Tuning a minibinder against a bacterial DUF4399 protein

The target, a bacterial DUF4399 domain-containing protein: MQKFKLKMLVLSMGLALAPSLATAGEHTGKDHTGPYFISPKNGETVSSTFTVVMGIEAMKVHKAGEIIEGTGHHHLIIDGAYVPEHKAVPADKQHIHFGKGQTETEVTLSPGKHTLTLQFANGIHQSYGKKMSTTIEVNVK

The starting binder, a 93-residue helical miniprotein: MSKEEQKKEVRELLKKLEKDFLKQLKELKKKGKEKESEKVLFNFLFNIVKYVDFNLFEKVYKIGSKYYKKGFTEKNVRKMFREIEKDFLEAVN

Predicted complex (target, then binder):
């Protein structure tokens, strides 16, 4: 049974500004400072249903619902731009949330050219910004 | 604690958080910083994330995102908190 915990002592915890997120990568590779597509490759022609496999080295993948320094989770944005740092990743069908820490998914898209953007965000879906994003183009049959 | 006592505490907590949410929005408006209203949403989410499970948090986040897109008028904020309260009370059951 999930218990709702009511441990709110407002005096010292007031409604503070969001904590500053220092996103200095400890193990930044020259080509992998942010998330990247393991599959598909940029410019690849894919079937209407295909698998997206996502990687990241600068941070550890962790499920949403906890704010842990150095961690986050993937979002896949269909035909859209990266999400600016500190902004919410929208909760709609254009922005696919992998809130359980998933690193792969199947995607179904209409024929034609599409962009796919990976966006990493913290445990409350606050974007890590452009440096933690990657965009590729695919050709859907 | 009984389910009825838990529900009472949920209603009281959310009423307080709603009042604080509206107060922060009014302060932003007085300073000409209405564009920063997303910070008020994230303050609210930050305050609840440690006290709710994953499923409830995700429901609350989706509701907050929806109303941020509509705009945080007083009417919309009150509607947002009524929707959030429904999900909290359901989680008590």
């Amino acid at each position: 049974m999930q218990k709702f915990k009511l441990k709110m002592l407002v005096l010292s915890m007031g409604l503070a500004l969001a904590p500053s997120l220092a996103t200095a990568g400890e193990h930044t590779g020259k080509d992998h400072t942010g998330p990247y597509f393991i599959s598909p490759k940029n410019g690849e022609t894919v079937s209407s249903t295909f698998t997206v496999v996502m990687g990241i080295e600068a941070m550890k993948v962790h499920k949403a619902g906890e704010i842990i320094e150095g961690t986050g989770h993937h979002h896949l944005i269909i035909d859209g731009a990266y999400v600016p740092e500190h902004k919410a990743v929208p909760a709609d069908k254009q922005h696919i949330h992998f809130g359980k820490g998933q690193t792969e998914t199947e995607v179904t898209l209409s024929p034609g050219k599409h962009t796919l953007t990976l966006q990493f965000a913290n445990g409350i879906h606050q974007s890590y910004g452009k440096k933690m994003s990657t965009t590729i183009e695919v050709n859907v049959k | 604690m009984s389910k009825e006592e838990q529900k009472k505490e949920v209603r009281e907590l959310l009423k307080k958080l709603e009042k604080d949410f509206l107060k922060q929005l009014k302060e932003l408006k007085k300073k000409g910083k209405e564009k920063e209203s997303e910070k008020v949403l994230f303050n609210f989410l930050f305050n609840i994330v440690k006290y709710v499970d994953f499923n409830l948090f995700e429901k609350v986040y989706k509701i907050g995102s929806k109303y941020y897109k509509k705009g945080f008028t007083e009417k919309n904020v009150r509607k947002m908190f009524r929707e959030i309260e429904k999900d909290f009370l359901e989680a008590v059951n």

The site is mostly loops, around target residues G65, A88, K100 and I124, together with H97 on a strand and the target's N-terminal stretch. The binder faces it mainly with helices 2 and 3. Each candidate mutates the working design, the best binder so far, and replaces it only by improving on it. Every structure, gain, loss and tie described here is computed rather than measured.

Binder F46, on helix 2, rests against target I67. What does F46K do?

Prediction: The modelled interaction gets stronger, and K46 enters the working design. The binder shifts, and the lysine lies against target I124. Its flexible stem may supply a greasy contact while its charged tip stays in water.

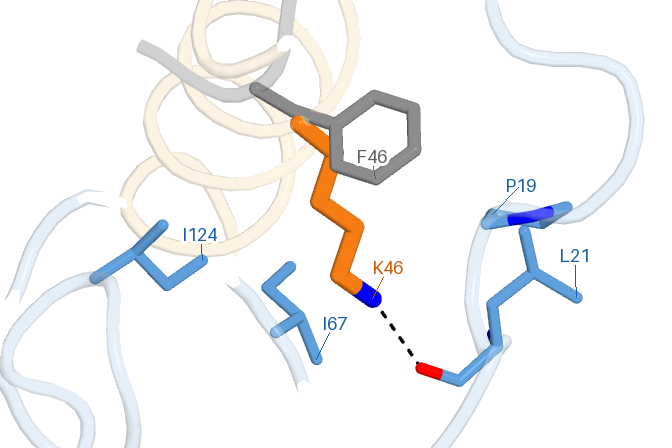
F46K near target I67 and I124, with the old side chain gray, the new one orange and target residues blue. The close-ups each come from a single predicted structure, whose polar contacts are dashed; the discussion ignores those that don't recur across predictions.

On the same helix, E38 forms a salt bridge with target K87 and hydrogen-bonds to the backbone of target A88. What happens with E38Q?

Prediction: The modelled interaction gets much weaker, with no reliable placement of the binder. Glutamine keeps the shape but drops the charge, so this version of the binder probably depends on the salt bridge.

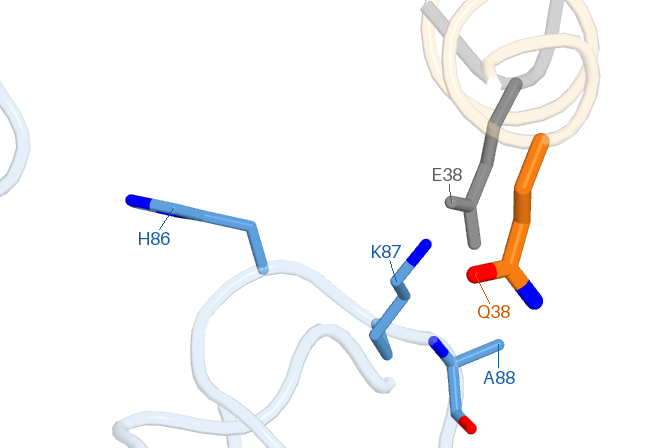
E38Q beside target H86, K87 and A88.

Binder K46 touches target I124, V49 touches target G65 and I124, and E58 hydrogen-bonds to target H125, while D20 has no regular partner. How do D20W, K46R, V49Y and E58M fare together?

Prediction: This candidate has a far weaker modelled interaction and no clear binding mode. Crowding at position 49 and loss of the hydrogen bond are both plausible causes.

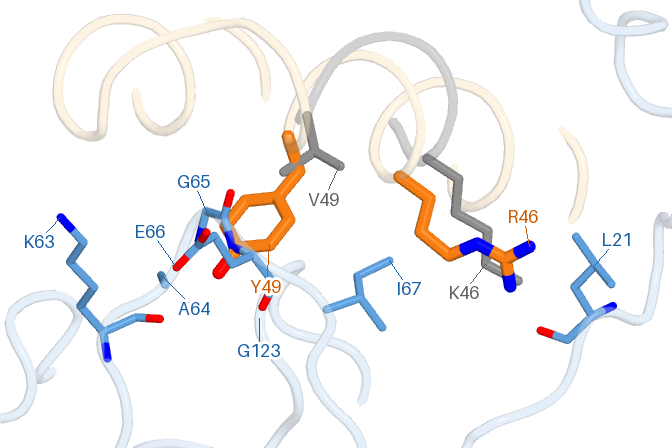
V49Y and K46R overlaid on the earlier pose, near target G65, E66 and I67.

Binder A91, on helix 4, touches target F4. What if A91I accompanies E38Y, which replaces the partner of target K87?

Prediction: The modelled interaction weakens sharply, leaving the pose uncertain. Tyrosine cannot form the salt bridge, though the bulkier isoleucine could also contribute.

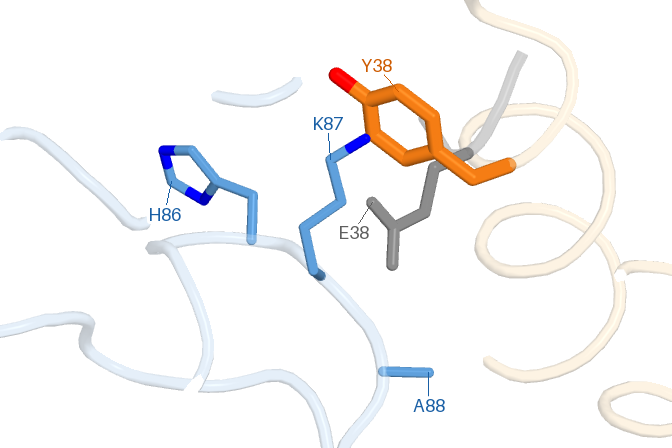
E38Y with target H86, K87 and A88.

Another helix 4 residue, F88, also leans on target F4. What about F88L?

Prediction: Modelled strength is about the same, and the working design keeps F88. Leucine makes no lasting contact, but the binder moves and its V49 backbone gains a hydrogen bond to target K7, which may compensate.

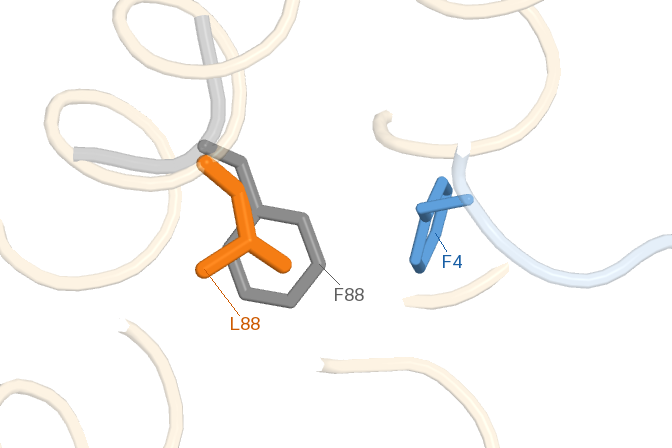
F88L next to target F4.

On helix 3, N55 only grazes target M1. Does N55D make a difference?

Prediction: The modelled interaction hardly changes, so the mutation is set aside. The pose shifts and aspartate finds no consistent partner, suggesting a peripheral position.

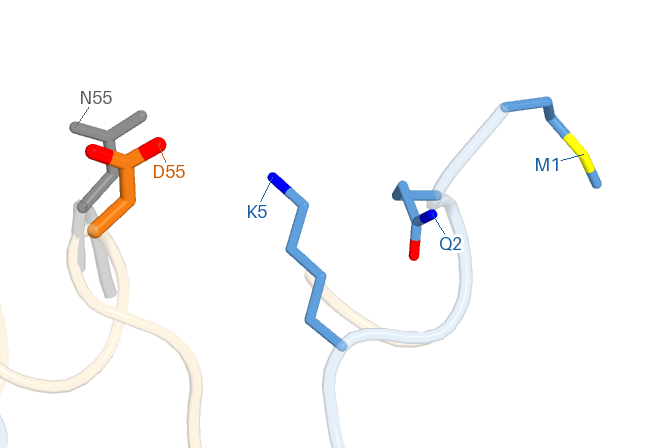
N55D near target M1, Q2 and K5.

Binder F42 sits among target K87, A88, I124 and Q126. What if F42Y comes with D20Q, at a position out of contact, V49K, facing target G65 and I124, and F88W, facing target F4?

Prediction: A much weaker modelled interaction results, without a dependable pose. A long, charged lysine may suit valine's small nonpolar spot poorly, but no mutation is tested alone.

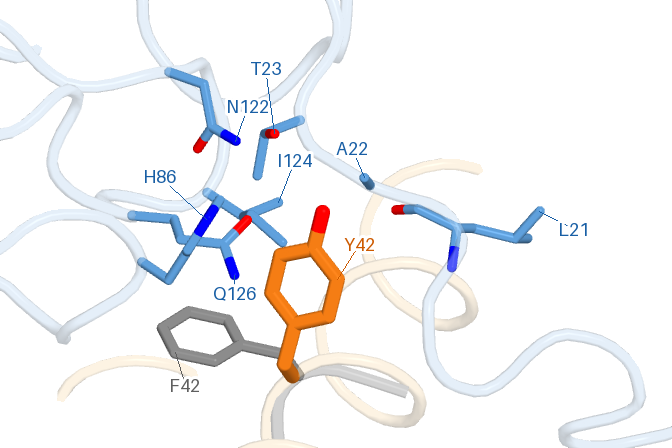
F42Y overlaid on the earlier pose, near target H86, I124 and Q126.

On helix 3, F54 covers target A64, G99 and K100, and F57 covers target G65 and I124. What follows from F54Q with F57H?

Prediction: The modelled interaction gets weaker and the placement unclear. Glycine and alanine leave shallow surfaces for a flat, greasy ring to cover, a job that more polar side chains probably do less well.

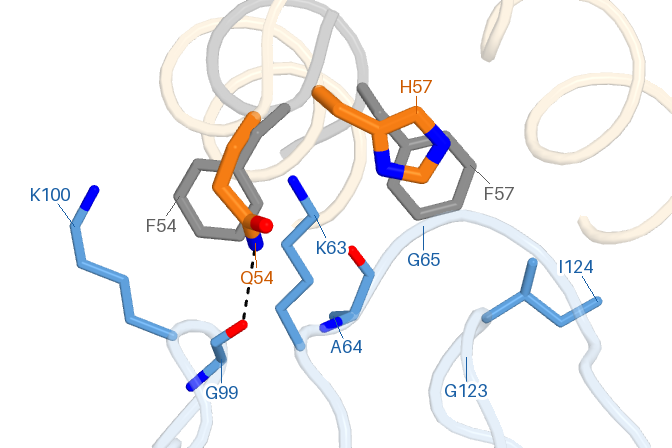
F54Q and F57H with target A64, G65, G99, K100 and I124.

Also on helix 3, E58 hydrogen-bonds to target H125. How does E58D compare?

Prediction: It weakens the modelled interaction, and no convincing pose emerges. Aspartate has the same charge but is one carbon shorter, so reach seems to matter.

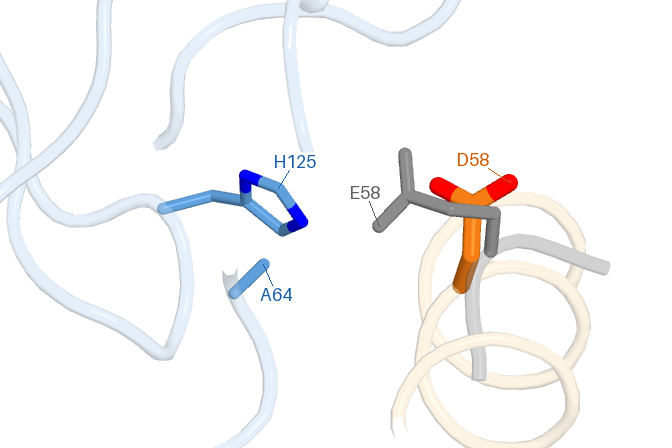
E58D beside target A64 and H125.

Binder Y61 lies against target A91 and H125 and hydrogen-bonds to the backbone of target V89. What does Y61E do alongside E38Y, opposite target K87?

Prediction: The modelled interaction becomes far weaker, with the binder's position unresolved. Removing an aromatic contact and a salt bridge together may loosen both helices.

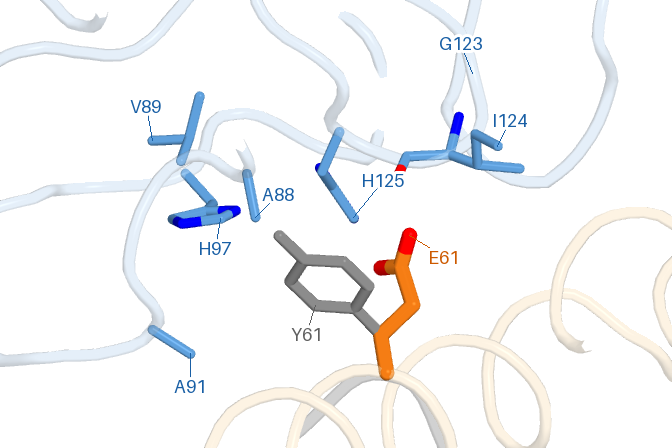
Y61E overlaid on the earlier pose, near target V89, A91, H97 and H125.

Binder K50 has no stable contact, and V52, in the loop after helix 2, just brushes target F4. What comes of K50M with V52Q?

Prediction: The pair greatly weakens the modelled interaction and yields no trustworthy pose. The sparse original contacts do not explain this.

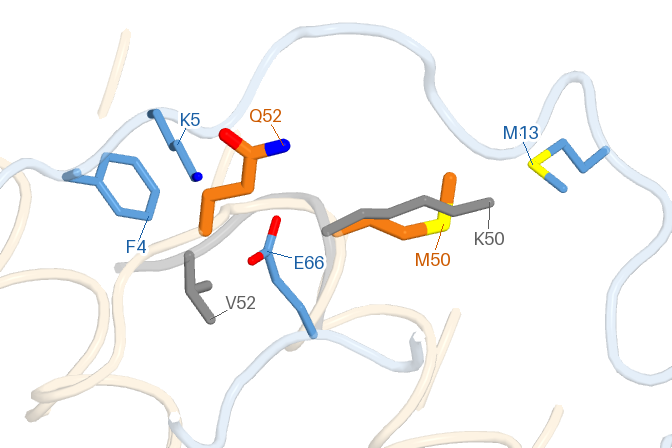
K50M and V52Q overlaid on the earlier pose, near target F4, K5 and E66.

On helix 1, L13 skims target L6, while F42 on helix 2 presses against target K87, A88, I124 and Q126. What about L13F with F42I?

Prediction: The modelled interaction gets much stronger, and both mutations join the working design. In a shifted pose, F13 meets target F4 and M8, while I42 lightly touches target H86, A88, I124 and Q126. The gain could reflect new hydrophobic packing, a smaller residue letting helix 2 settle, or both.

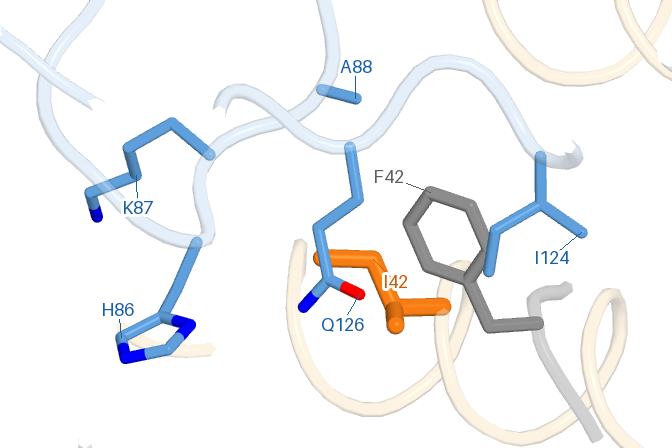
F42I among target H86, A88, I124 and Q126.

Binder V10 now touches target F4 and M8, E38 still pairs with target K87, N55 is unengaged, and S65 hydrogen-bonds to the backbone of target A91. How do V10A, E38Q, N55D and S65M perform together?

Prediction: They strengthen the modelled interaction, and all are carried forward. M65 spans target A88 and A91, Q38 keeps the backbone hydrogen bond to target A88, and binder I42 and Y61 close in on that alanine too. A10 and D55 have no regular partners, and the salt bridges to target K87 and D92 (the latter from binder K69) disappear.

E38Q was costly alone in an earlier design, so tighter packing around target A88 may make the charge dispensable here. Individual contributions cannot be separated.

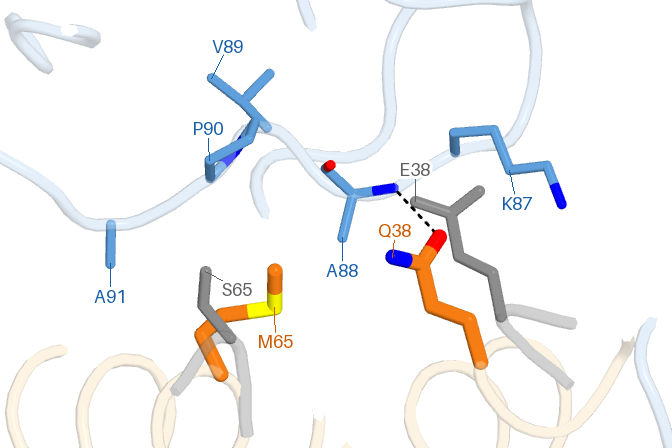
S65M and E38Q along target K87 to A91.

Binder E9 and F13 lack steady contacts at this point, I42 touches target A88 and Q126, and M65 touches target A88 and A91. What is the effect of E9W, F13W, I42Q and M65W?

Prediction: The modelled interaction is weaker. As the pose moves, binder W9 and V52 meet target F4, W65 adds target P90, and W13 stays unengaged. However, Q42 retains only target Q126, and binder Y61 also leaves target A88. Looser packing at that alanine may outweigh the added contacts.

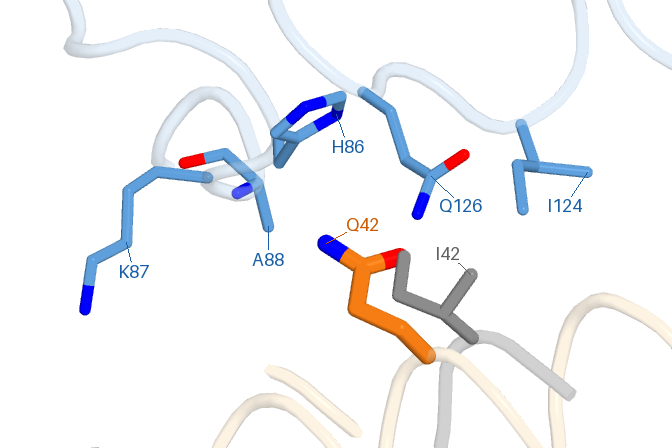
I42Q near target A88, I124 and Q126.

Binder loop residue D53 touches target Q2 and E58 bonds to target H125, while F13 and L56 have no consistent partners. What happens with F13I, D53E, L56V and E58K?

Prediction: The modelled interaction turns much weaker, and the pose is ill defined. Charge reversal beside target H125 is a reasonable suspect, given the sensitivity seen with E58D, though the other mutations may matter.

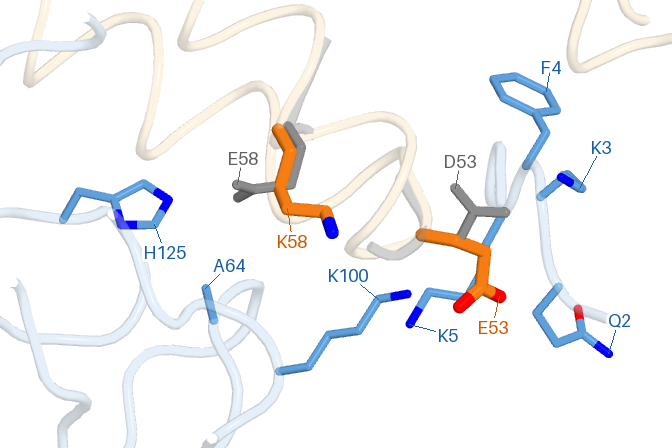
D53E and E58K overlaid on the earlier pose, near target Q2, K100 and H125.

Binder Y51 brushes target K5 and L6, and F54 lies over target A64, G99 and K100. How does Y51F with F54M turn out?

Prediction: The modelled interaction gets far weaker. F51 meets target V10, M54 keeps the same partners, and binder Q38 gains target K87, while binder Y61 loses target A88. Methionine may cover the shallow patch less well than a ring, but the contacts alone hardly explain so large a drop.

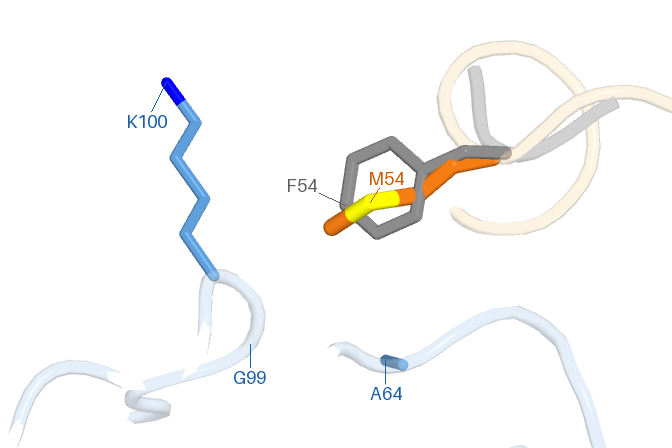
F54M over target A64, G99 and K100.

The best design is the thirteenth candidate, carrying V10A, L13F, E38Q, F42I, F46K, N55D and S65M. Its modelled interaction is far stronger than that of the starting binder, and its interface is confidently predicted.

Its sequence: MSKEEQKKEAREFLKKLEKDFLKQLKELKKKGKEKESQKVLINFLKNIVKYVDFDLFEKVYKIGMKYYKKGFTEKNVRKMFREIEKDFLEAVN

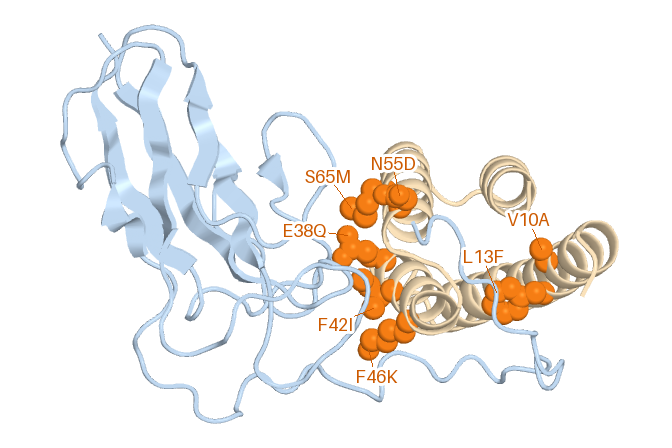
The final complex, with the target pale blue, the binder pale orange and side chains that differ from the start as orange spheres.

The predictions favor a binder that lays two helices closely against the target's loops. On helix 3, that means aromatic F54 and F57 over the patches around target G99 and G65, a glutamate at 58 long enough to reach target H125, and Y61 for both packing and a hydrogen bond to the backbone of target V89. On helix 2, they favor lysine over phenylalanine at 46 and retain compact V49, both against target I124.

Around target A88, the favored combination is medium-sized hydrophobic residues at binder positions 42 and 65, plus a hydrogen-bonding side chain at 38. The predictions argue against removing the charge at 38 without that surrounding packing, shortening E58, or replacing the helix 3 aromatics. They also disfavor polar residues at 42 and bulky or charged ones at 49, although these warnings, like the one about aromatics, rest on combined mutations.